TcrA is a transcriptional regulatory protein from Streptomyces. The site in question was a largely helical surface with flanking loops, where an exposed tryptophan and other nonpolar side chains sat among arginines and lysines.

The target sequence: MLRCMAADILVLKADPSAGIDLRQGLEAADYSVDLVVDKGVAAQLVGRHSYMAVLMDIPESGSTQRRTCAELRKRRRDVPILVLTQKGDERDEVEALDAGADDYLRTPCSREVLLARLRALTRRGTRSVDRLLRIGDLWLDPVHRRCGRGRRDITLTAREFAVLVQLARHPGKAVSKKVILDEVWDMTYRSNPAVVEWHICMLRRKIDAPFGVRSIETVRGFGYRLTTVDG

The starting design, a helical minibinder: MSPEERRRNMKKIAALAAEYLAKILELLRLENRTGVQVGEDIEALGWDFMNKVEERYPLLYFDAADHFEEKLEALLEAFAEEVERQ

The two are predicted to dock like this:
């Protein structure tokens, strides 16, 4: 199998002969596609390649969907996941979203509806882990764990970078200390948020003070916000 | 810097860190006892520690930061156990 090119979309489809020909429809719209039938293979591919989205068309059970989404999230936490389902009542949508999908789509559907949902899912930008994040002149490269301002690189520890990424994914919006703690530290670690304060201190010393700017703002009693600054 | 000078300066840095961590622990206990939010005070203590390190031991700046973080995490784990025993 030739794996030298990054595909745009991963399709996990348990029975590729059933229903809509997803590969053909997506390729007709100029998306490249990796089609797999096995969730283990899907998880490996998600871990190795930056897909714009994963489309899941597997037998519907809440526990199966949860396990599959969880496995994919272990490999890449913010990959957009669209679940395809043959039944479209409100409970199916709730079950898919509760299982960890970012959206769902009833089948059969037209190619146009599929593409519209895919564009909406990927346009949200909240799942573009591999894209360069930019907040003013501050940039972050999550793939290589690098960041900087303008032409100047800034060296961060792994934890400092992870904290900064949490803020950068929601530019201009406050992120709570609890969310930062839960996303950056192990969920079994019952730490006081003081470790977050220390990392914010070090981030300010590295990305703000040397540049004479104040891009990290404290939201008293809640958390922190990363904003653009005129510098 | 000689290895001996580095070791001596890291001992002084550790002693300084212990002073600041003791103050952070007092703030954590105050927060636990009263509900008063101490996050900004803790951040200010971290900032002051790093200012003193930058002034006195600039060649060990990142070593000091690593040390402080390690000891802070250990402190927080011990504090969590202390709270559970109450």
């Amino acid at each position: 199998m030739l794996r030298c090119m990054a595909a745009d979309i991963l399709v996990l489809k348990a029975d590729p002969s059933a229903g809509i020909d997803l590969r053909q429809g997506l390729e007709a719209a100029d998306y490249s596609v990796d089609l797999v039938v096995d969730k283990g293979v899907a998880a490996q591919l998600v871990g190795r390649h930056s897909y714009m989205a994963v489309l899941m068309d597997i037998p519907e059970s809440g526990s199966t969907q949860r396990r599959t989404c969880a496995e994919l999230r272990k490999r890449r936490r913010d990959v957009p996941i669209l679940v395809l389902t043959q039944k479209g009542d409100e409970r199916d949508e709730v079950e898919a979203l509760d299982a960890g999908a970012d959206d769902y789509l009833r089948t059969p559907c037209s190619r146009e509806v599929l593409l519209a949902r895919l564009r909406a899912l990927t346009r949200r930008g909240t799942r573009s882990v591999d894209r360069l994040l930019r907040i003013g002149d501050l940039w972050l490269d999550p793939v290589h764990r690098r960041c900087g301002r303008g032409r100047r690189d800034i060296t961060l520890t792994a934890r400092e970078f992870a904290v900064l990424v949490q803020l950068a994914r929601h530019p201009g919006k406050a992120v709570s200390k609890k969310v930062i703690l839960d996303e950056v530290w192990d969920m079994t670690y019952r730490s006081n948020p003081a470790v977050v304060e220390w990392h914010i201190c070090m981030l300010r010393r590295k990305i703000d003070a040397p540049f004479g700017v104040r891009s990290i703002e404290t939201v008293r009693g809640f958390g922190y916000r990363l904003t653009t600054v005129d510098g | 810097m000689s290895p001996e000078e580095r070791r001596r300066n890291m001992k002084k840095i550790a002693a300084l860190a212990a002073e600041y961590l003791a103050k952070i622990l007092e703030l954590l206990r105050l927060e636990n006892r009263t509900g008063v939010q101490v996050g900004e005070d803790i951040e200010a203590l971290g900032w002051d520690f790093m200012n003193k390190v930058e002034e006195r031991y600039p060649l060990l700046y990142f070593d000091a930061a690593d040390h402080f973080e390690e000891k802070l995490e250990a402190l927080l784990e011990a504090f969590a156990e202390e709270v559970e025993r109450q």

Every structure and change in binding described here is a computer prediction, and none was observed in the lab.

The binder had 86 residues, so higher numbers always belong to the target. Its second and third helices made most of the interface. M50, F68, E69 and L72 gathered around the target's W198, while E40, E43, E54 and E73 paired with target arginines.

The first step, F68I, was expected to weaken the complex severely. In the binder's third helix, F68 had rested against the target's W198, and with isoleucine there the binder could not be placed reliably. A shorter, branched side chain probably could not replace the broad aromatic face.

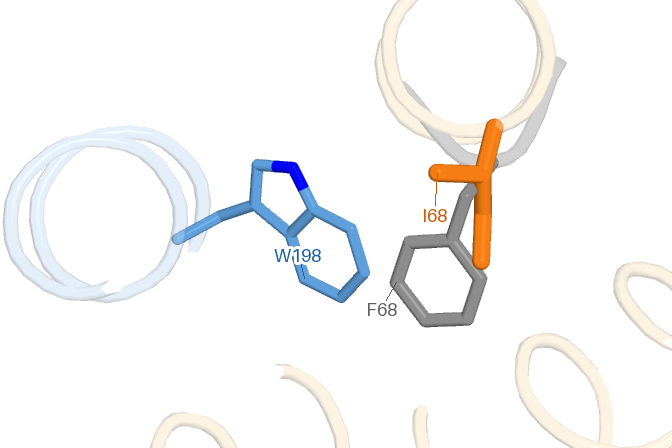
F68I beside W198, with the old side chain in gray, the new one in orange and target residues in blue. Only one of the repeated predictions is pictured each time, with dashes for its possible hydrogen bonds; the text counts only contacts that most of the models share.

With I42T, predicted binding seemed much weaker than for the best design so far. In the second helix, isoleucine had covered the target's A194. Threonine instead formed a hydrogen bond to E197, while the binder's E43 gained one to Y224 and left C201. The new polar bonds apparently did not make up for the lost nonpolar contact.

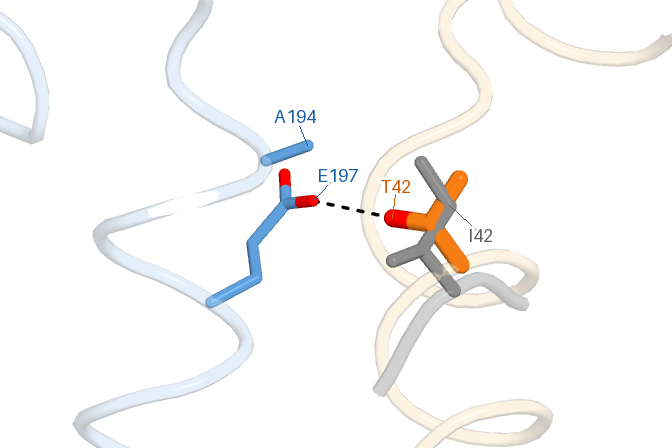
I42T with the target's A194 and E197.

Relative to the best design so far, E31Q with M50Y probably bound far worse, according to the model. E31, in the first helix, had only grazed the target's N192, whereas M50 had nestled among W198, M202 and R205. The variant had no dependable docking position. A rigid tyrosine may fit poorly where a flexible methionine did, though the changes were not tested apart.

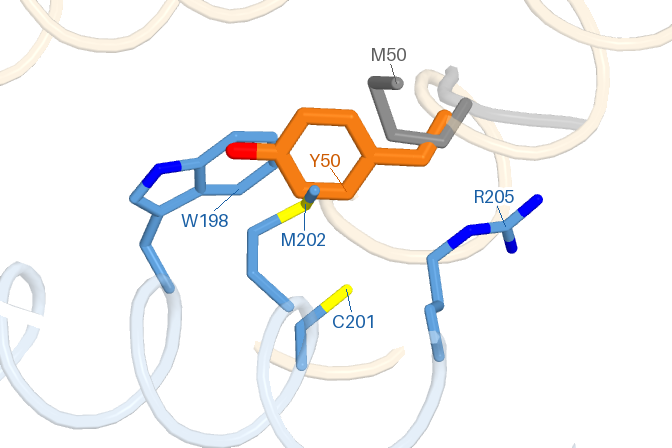
M50Y overlaid on the earlier pose, with the target's W198, C201, M202 and R205.

The next step paired G46M with N51D, both in the second helix, and was expected to weaken the complex greatly. Glycine had hardly reached the target's W198 and C201. Methionine met A194, V195 and W198 and made a backbone hydrogen bond to N192, but the binder had moved. Position 51 traded its hydrogen bond to R205 for a salt bridge to R190, and the binder's I42 and E43 lost contacts. The move may have cost more than the new contacts returned.

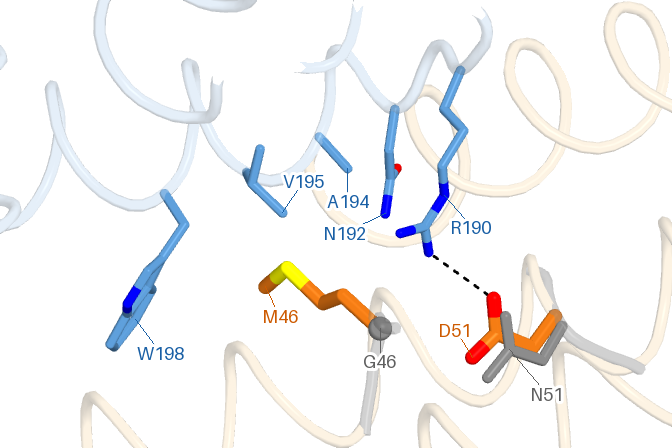
G46M and N51D, with the old binder overlaid on the new pose, near the target's R190, N192, A194, V195 and W198.

It seemed from the prediction that Y61L with E69S bound far less strongly. In the third helix, Y61 had hydrogen bonded to the target's R205, and E69 had lain against W198 and H199, hydrogen bonding to the latter. No trustworthy arrangement emerged for the variant. Leucine has no hydroxyl and serine has little reach, so either could have been responsible.

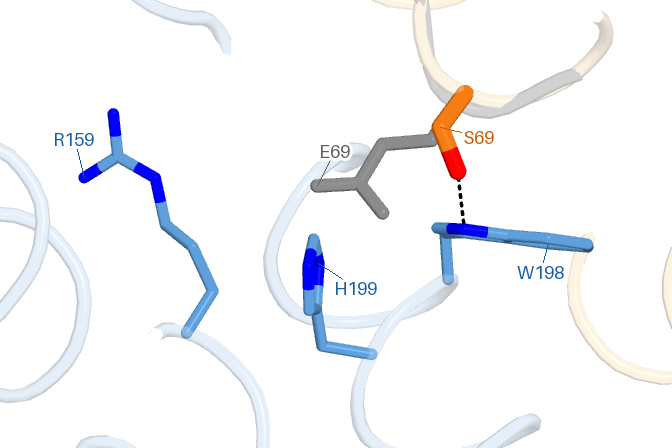
E69S with the target's R159, W198 and H199.

Against the best design so far, E40I was computed to bind far worse. This second-helix glutamate had lain along the target's R220 and formed a salt bridge with it. Isoleucine cannot pair with that charge, which may be why the model found no convincing complex.

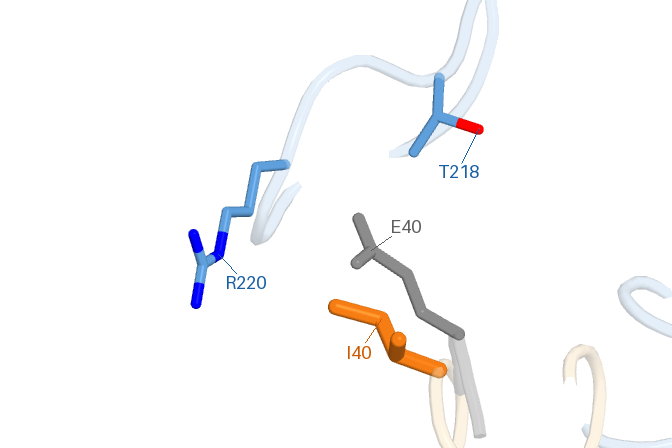
E40I with the target's T218 and R220.

E69R together with E84D was expected to destabilize the complex badly, and its docking was uncertain. The binder's E69 had engaged W198 and H199, while E84, near the end of the third helix, only brushed R190. An arginine close to the target's R159 could be repelled, although E84D may have contributed too.

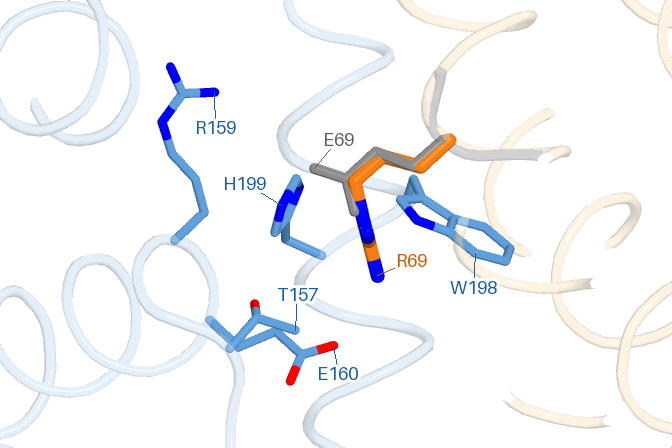
E69R overlaid on the earlier pose, with the target's R159, W198 and H199.

The variant combining L28E and N51D seemed, in the model, to bind more strongly, and it became the best design so far. In the first helix, position 28 went from leaning on the target's N192 to hydrogen bonding with it. Position 51 turned its hydrogen bond with R205 into a salt bridge. Both suited their polar partners and together apparently outweighed the loss of contacts from E43 to E197 and from L76 to V195. This step could not divide the credit.

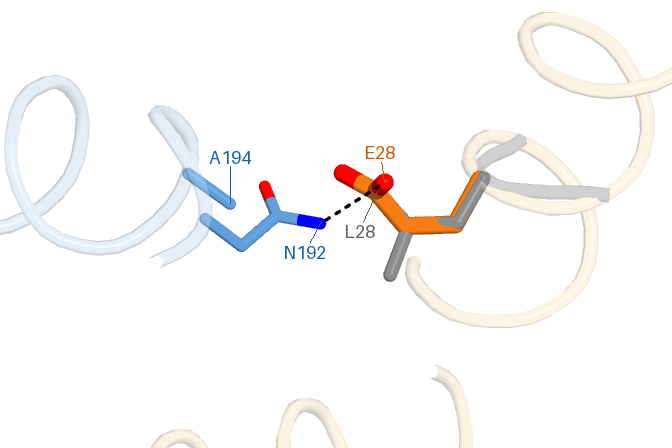
L28E with the target's N192 and A194.

Relative to that new design, G46M was predicted to bind better, and it too was carried forward. Where glycine had offered almost nothing, methionine reached the target's A194, E197, W198 and C201, probably filling a gap. The binder's E43 left C201, returned to E197 and hydrogen bonded to Y224, while I42 slipped off A194 and E40 off T218.

G46M and N51D had fared badly together earlier, and the only difference now was L28E. Perhaps its bond to N192 helped hold the binder in an orientation that could take the methionine.

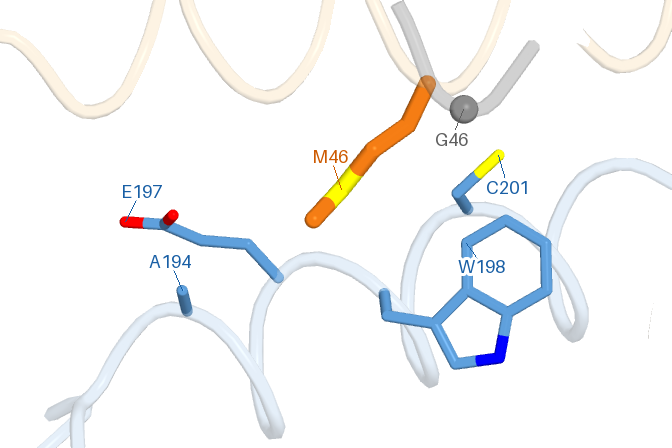
G46M among the target's A194, E197, W198 and C201.

E40A was expected to weaken this complex sharply. The salt bridge to the target's R220 vanished, and alanine kept no lasting contact. The binder's W47 gained C201, but F62 lost K206 and A80 lost R190. As with isoleucine, the missing charge pair was the likely cause.

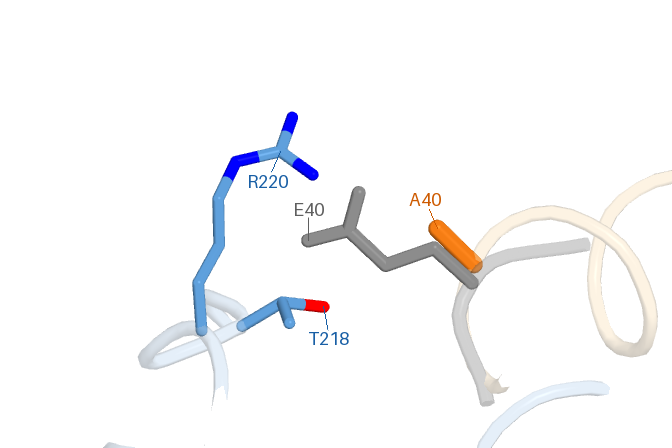
E40A with the target's T218 and R220.

It seemed that A65G with E77K would bind far less strongly, and the predicted placement was unreliable. In the third helix, A65 had fitted against the target's W198 and M202, and E77 against Y189. Glycine removes a methyl group and tends to loosen helices, while lysine adds positive charge facing a basic surface. Either might explain the result.

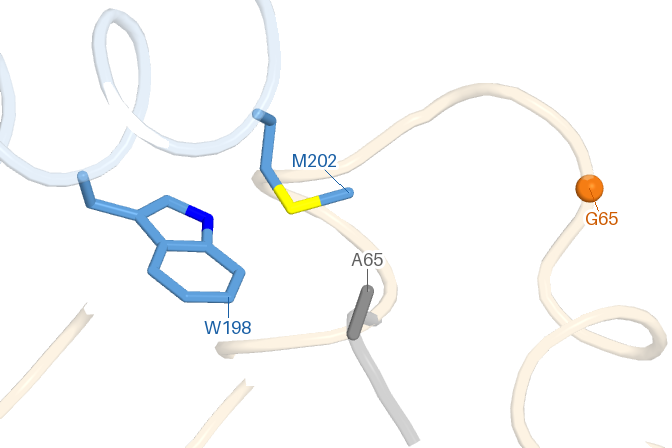
A65G overlaid on the earlier pose, with the target's W198 and M202.

Compared with the best design so far, L76E probably bound far worse, with no clear bound position in the model. This third-helix leucine had covered the target's N192 and A194. Glutamate would bring a charge against a partly nonpolar patch, where shedding its water is likely to be costly.

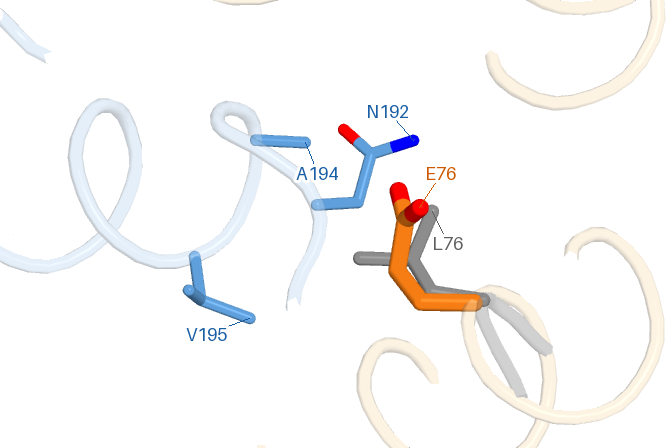
L76E overlaid on the earlier pose, with the target's N192, A194 and V195.

E43D was expected to weaken the complex a great deal. From the second helix, glutamate had reached the target's R204 for a salt bridge and Y224 for a hydrogen bond. Aspartate, one carbon shorter, lost both yet stayed close to the negatively charged E197. It appeared to keep the repulsion without the rewards.

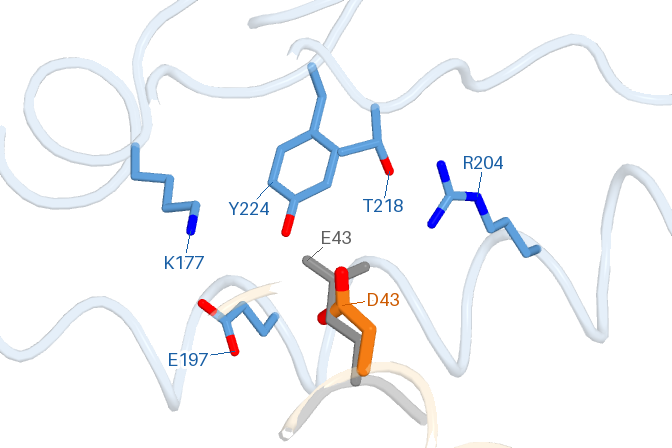
E43D with the target's E197, R204 and Y224.

The E28Q variant seemed to have about the same predicted affinity as the best design so far, and it was not adopted. Glutamine kept the hydrogen bond to the target's N192, suggesting that this bond mattered more than the charge.

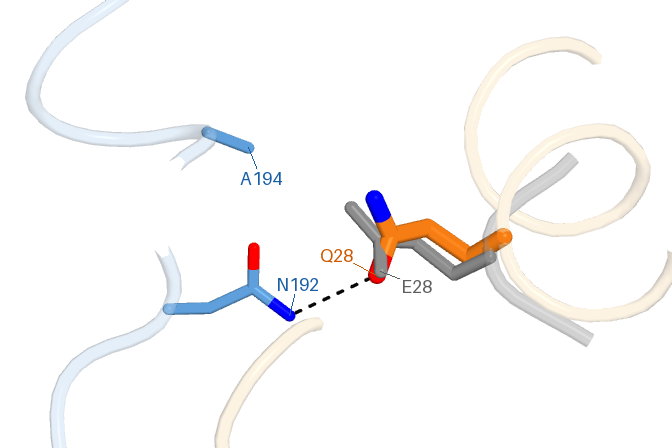
E28Q with the target's N192 and A194.

Relative to the best design so far, E40N with M50I was computed to bind far worse. The binder docked differently. Asparagine had no stable partner in place of the target's R220, and isoleucine touched N192 and W198 where methionine had spanned W198, M202 and R205. The result fitted the other losses of charge at position 40, but M50I may have shared the blame.

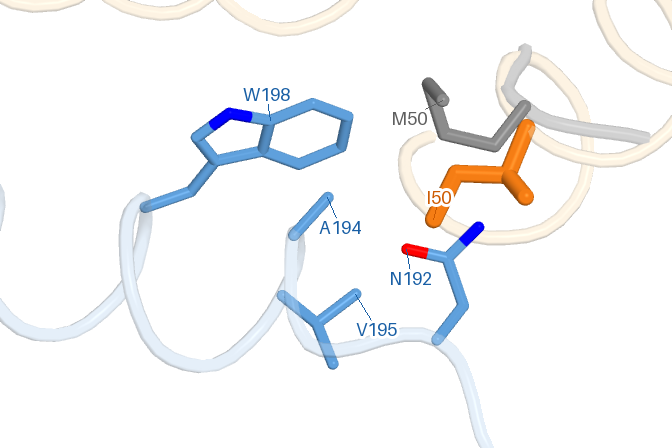
M50I, with the old binder overlaid on the new pose, near the target's N192, A194, V195 and W198.

F68I, now made on the improved design, was again expected to weaken the complex severely. The binder took up another orientation, with isoleucine against the target's E197 instead of W198. The aromatic ring apparently still helped to seat it.

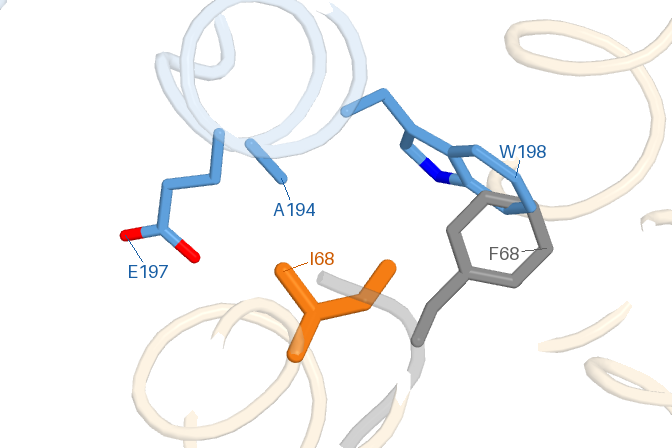
F68I, with the old binder overlaid on the new pose, near the target's A194, E197 and W198.

Q37H seemed, by prediction, to bind about as strongly as the best design so far, which was retained. In a binder loop, glutamine had only skimmed the target's G221. Histidine lay more fully against it, and the binder's W47 picked up C201, but neither contact brought an evident benefit.

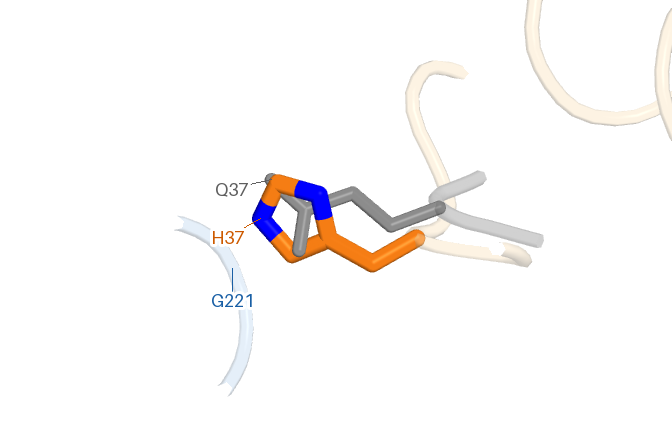
Q37H beside the target's G221.

The best design overall carried L28E, G46M and N51D. It was predicted to bind far better than the start, with a confidently modelled interface.

Its sequence: MSPEERRRNMKKIAALAAEYLAKILELERLENRTGVQVGEDIEALMWDFMDKVEERYPLLYFDAADHFEEKLEALLEAFAEEVERQ

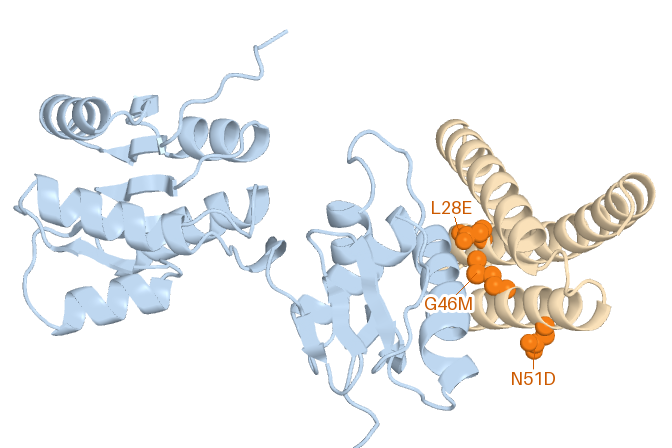
The final complex, with the target in pale blue, the binder in pale orange and the changed side chains as orange spheres.

For this target, the predictions favored a close, mostly nonpolar fit around W198. That meant an aromatic ring at binder position 68, methionine at 46 once position 28 was polar, and leucine at 76 beside A194. M50, A65 and E69 also lined the tryptophan and looked worth keeping, though they were only changed in pairs with other residues.

Around that core, the predictions favored acids that could reach the target's arginines: glutamate at 40 for R220, full-length glutamate at 43 for R204 and Y224, and, less certainly, aspartate at 51 joining E54 at R205. At position 28, either glutamate or glutamine supplied the hydrogen bond to N192.

They argued against removing the charge at 40, shortening 43, losing the ring at 68, or putting polar side chains at 42 and 76. New positive charges facing this basic surface also looked risky, on the weaker evidence of paired changes.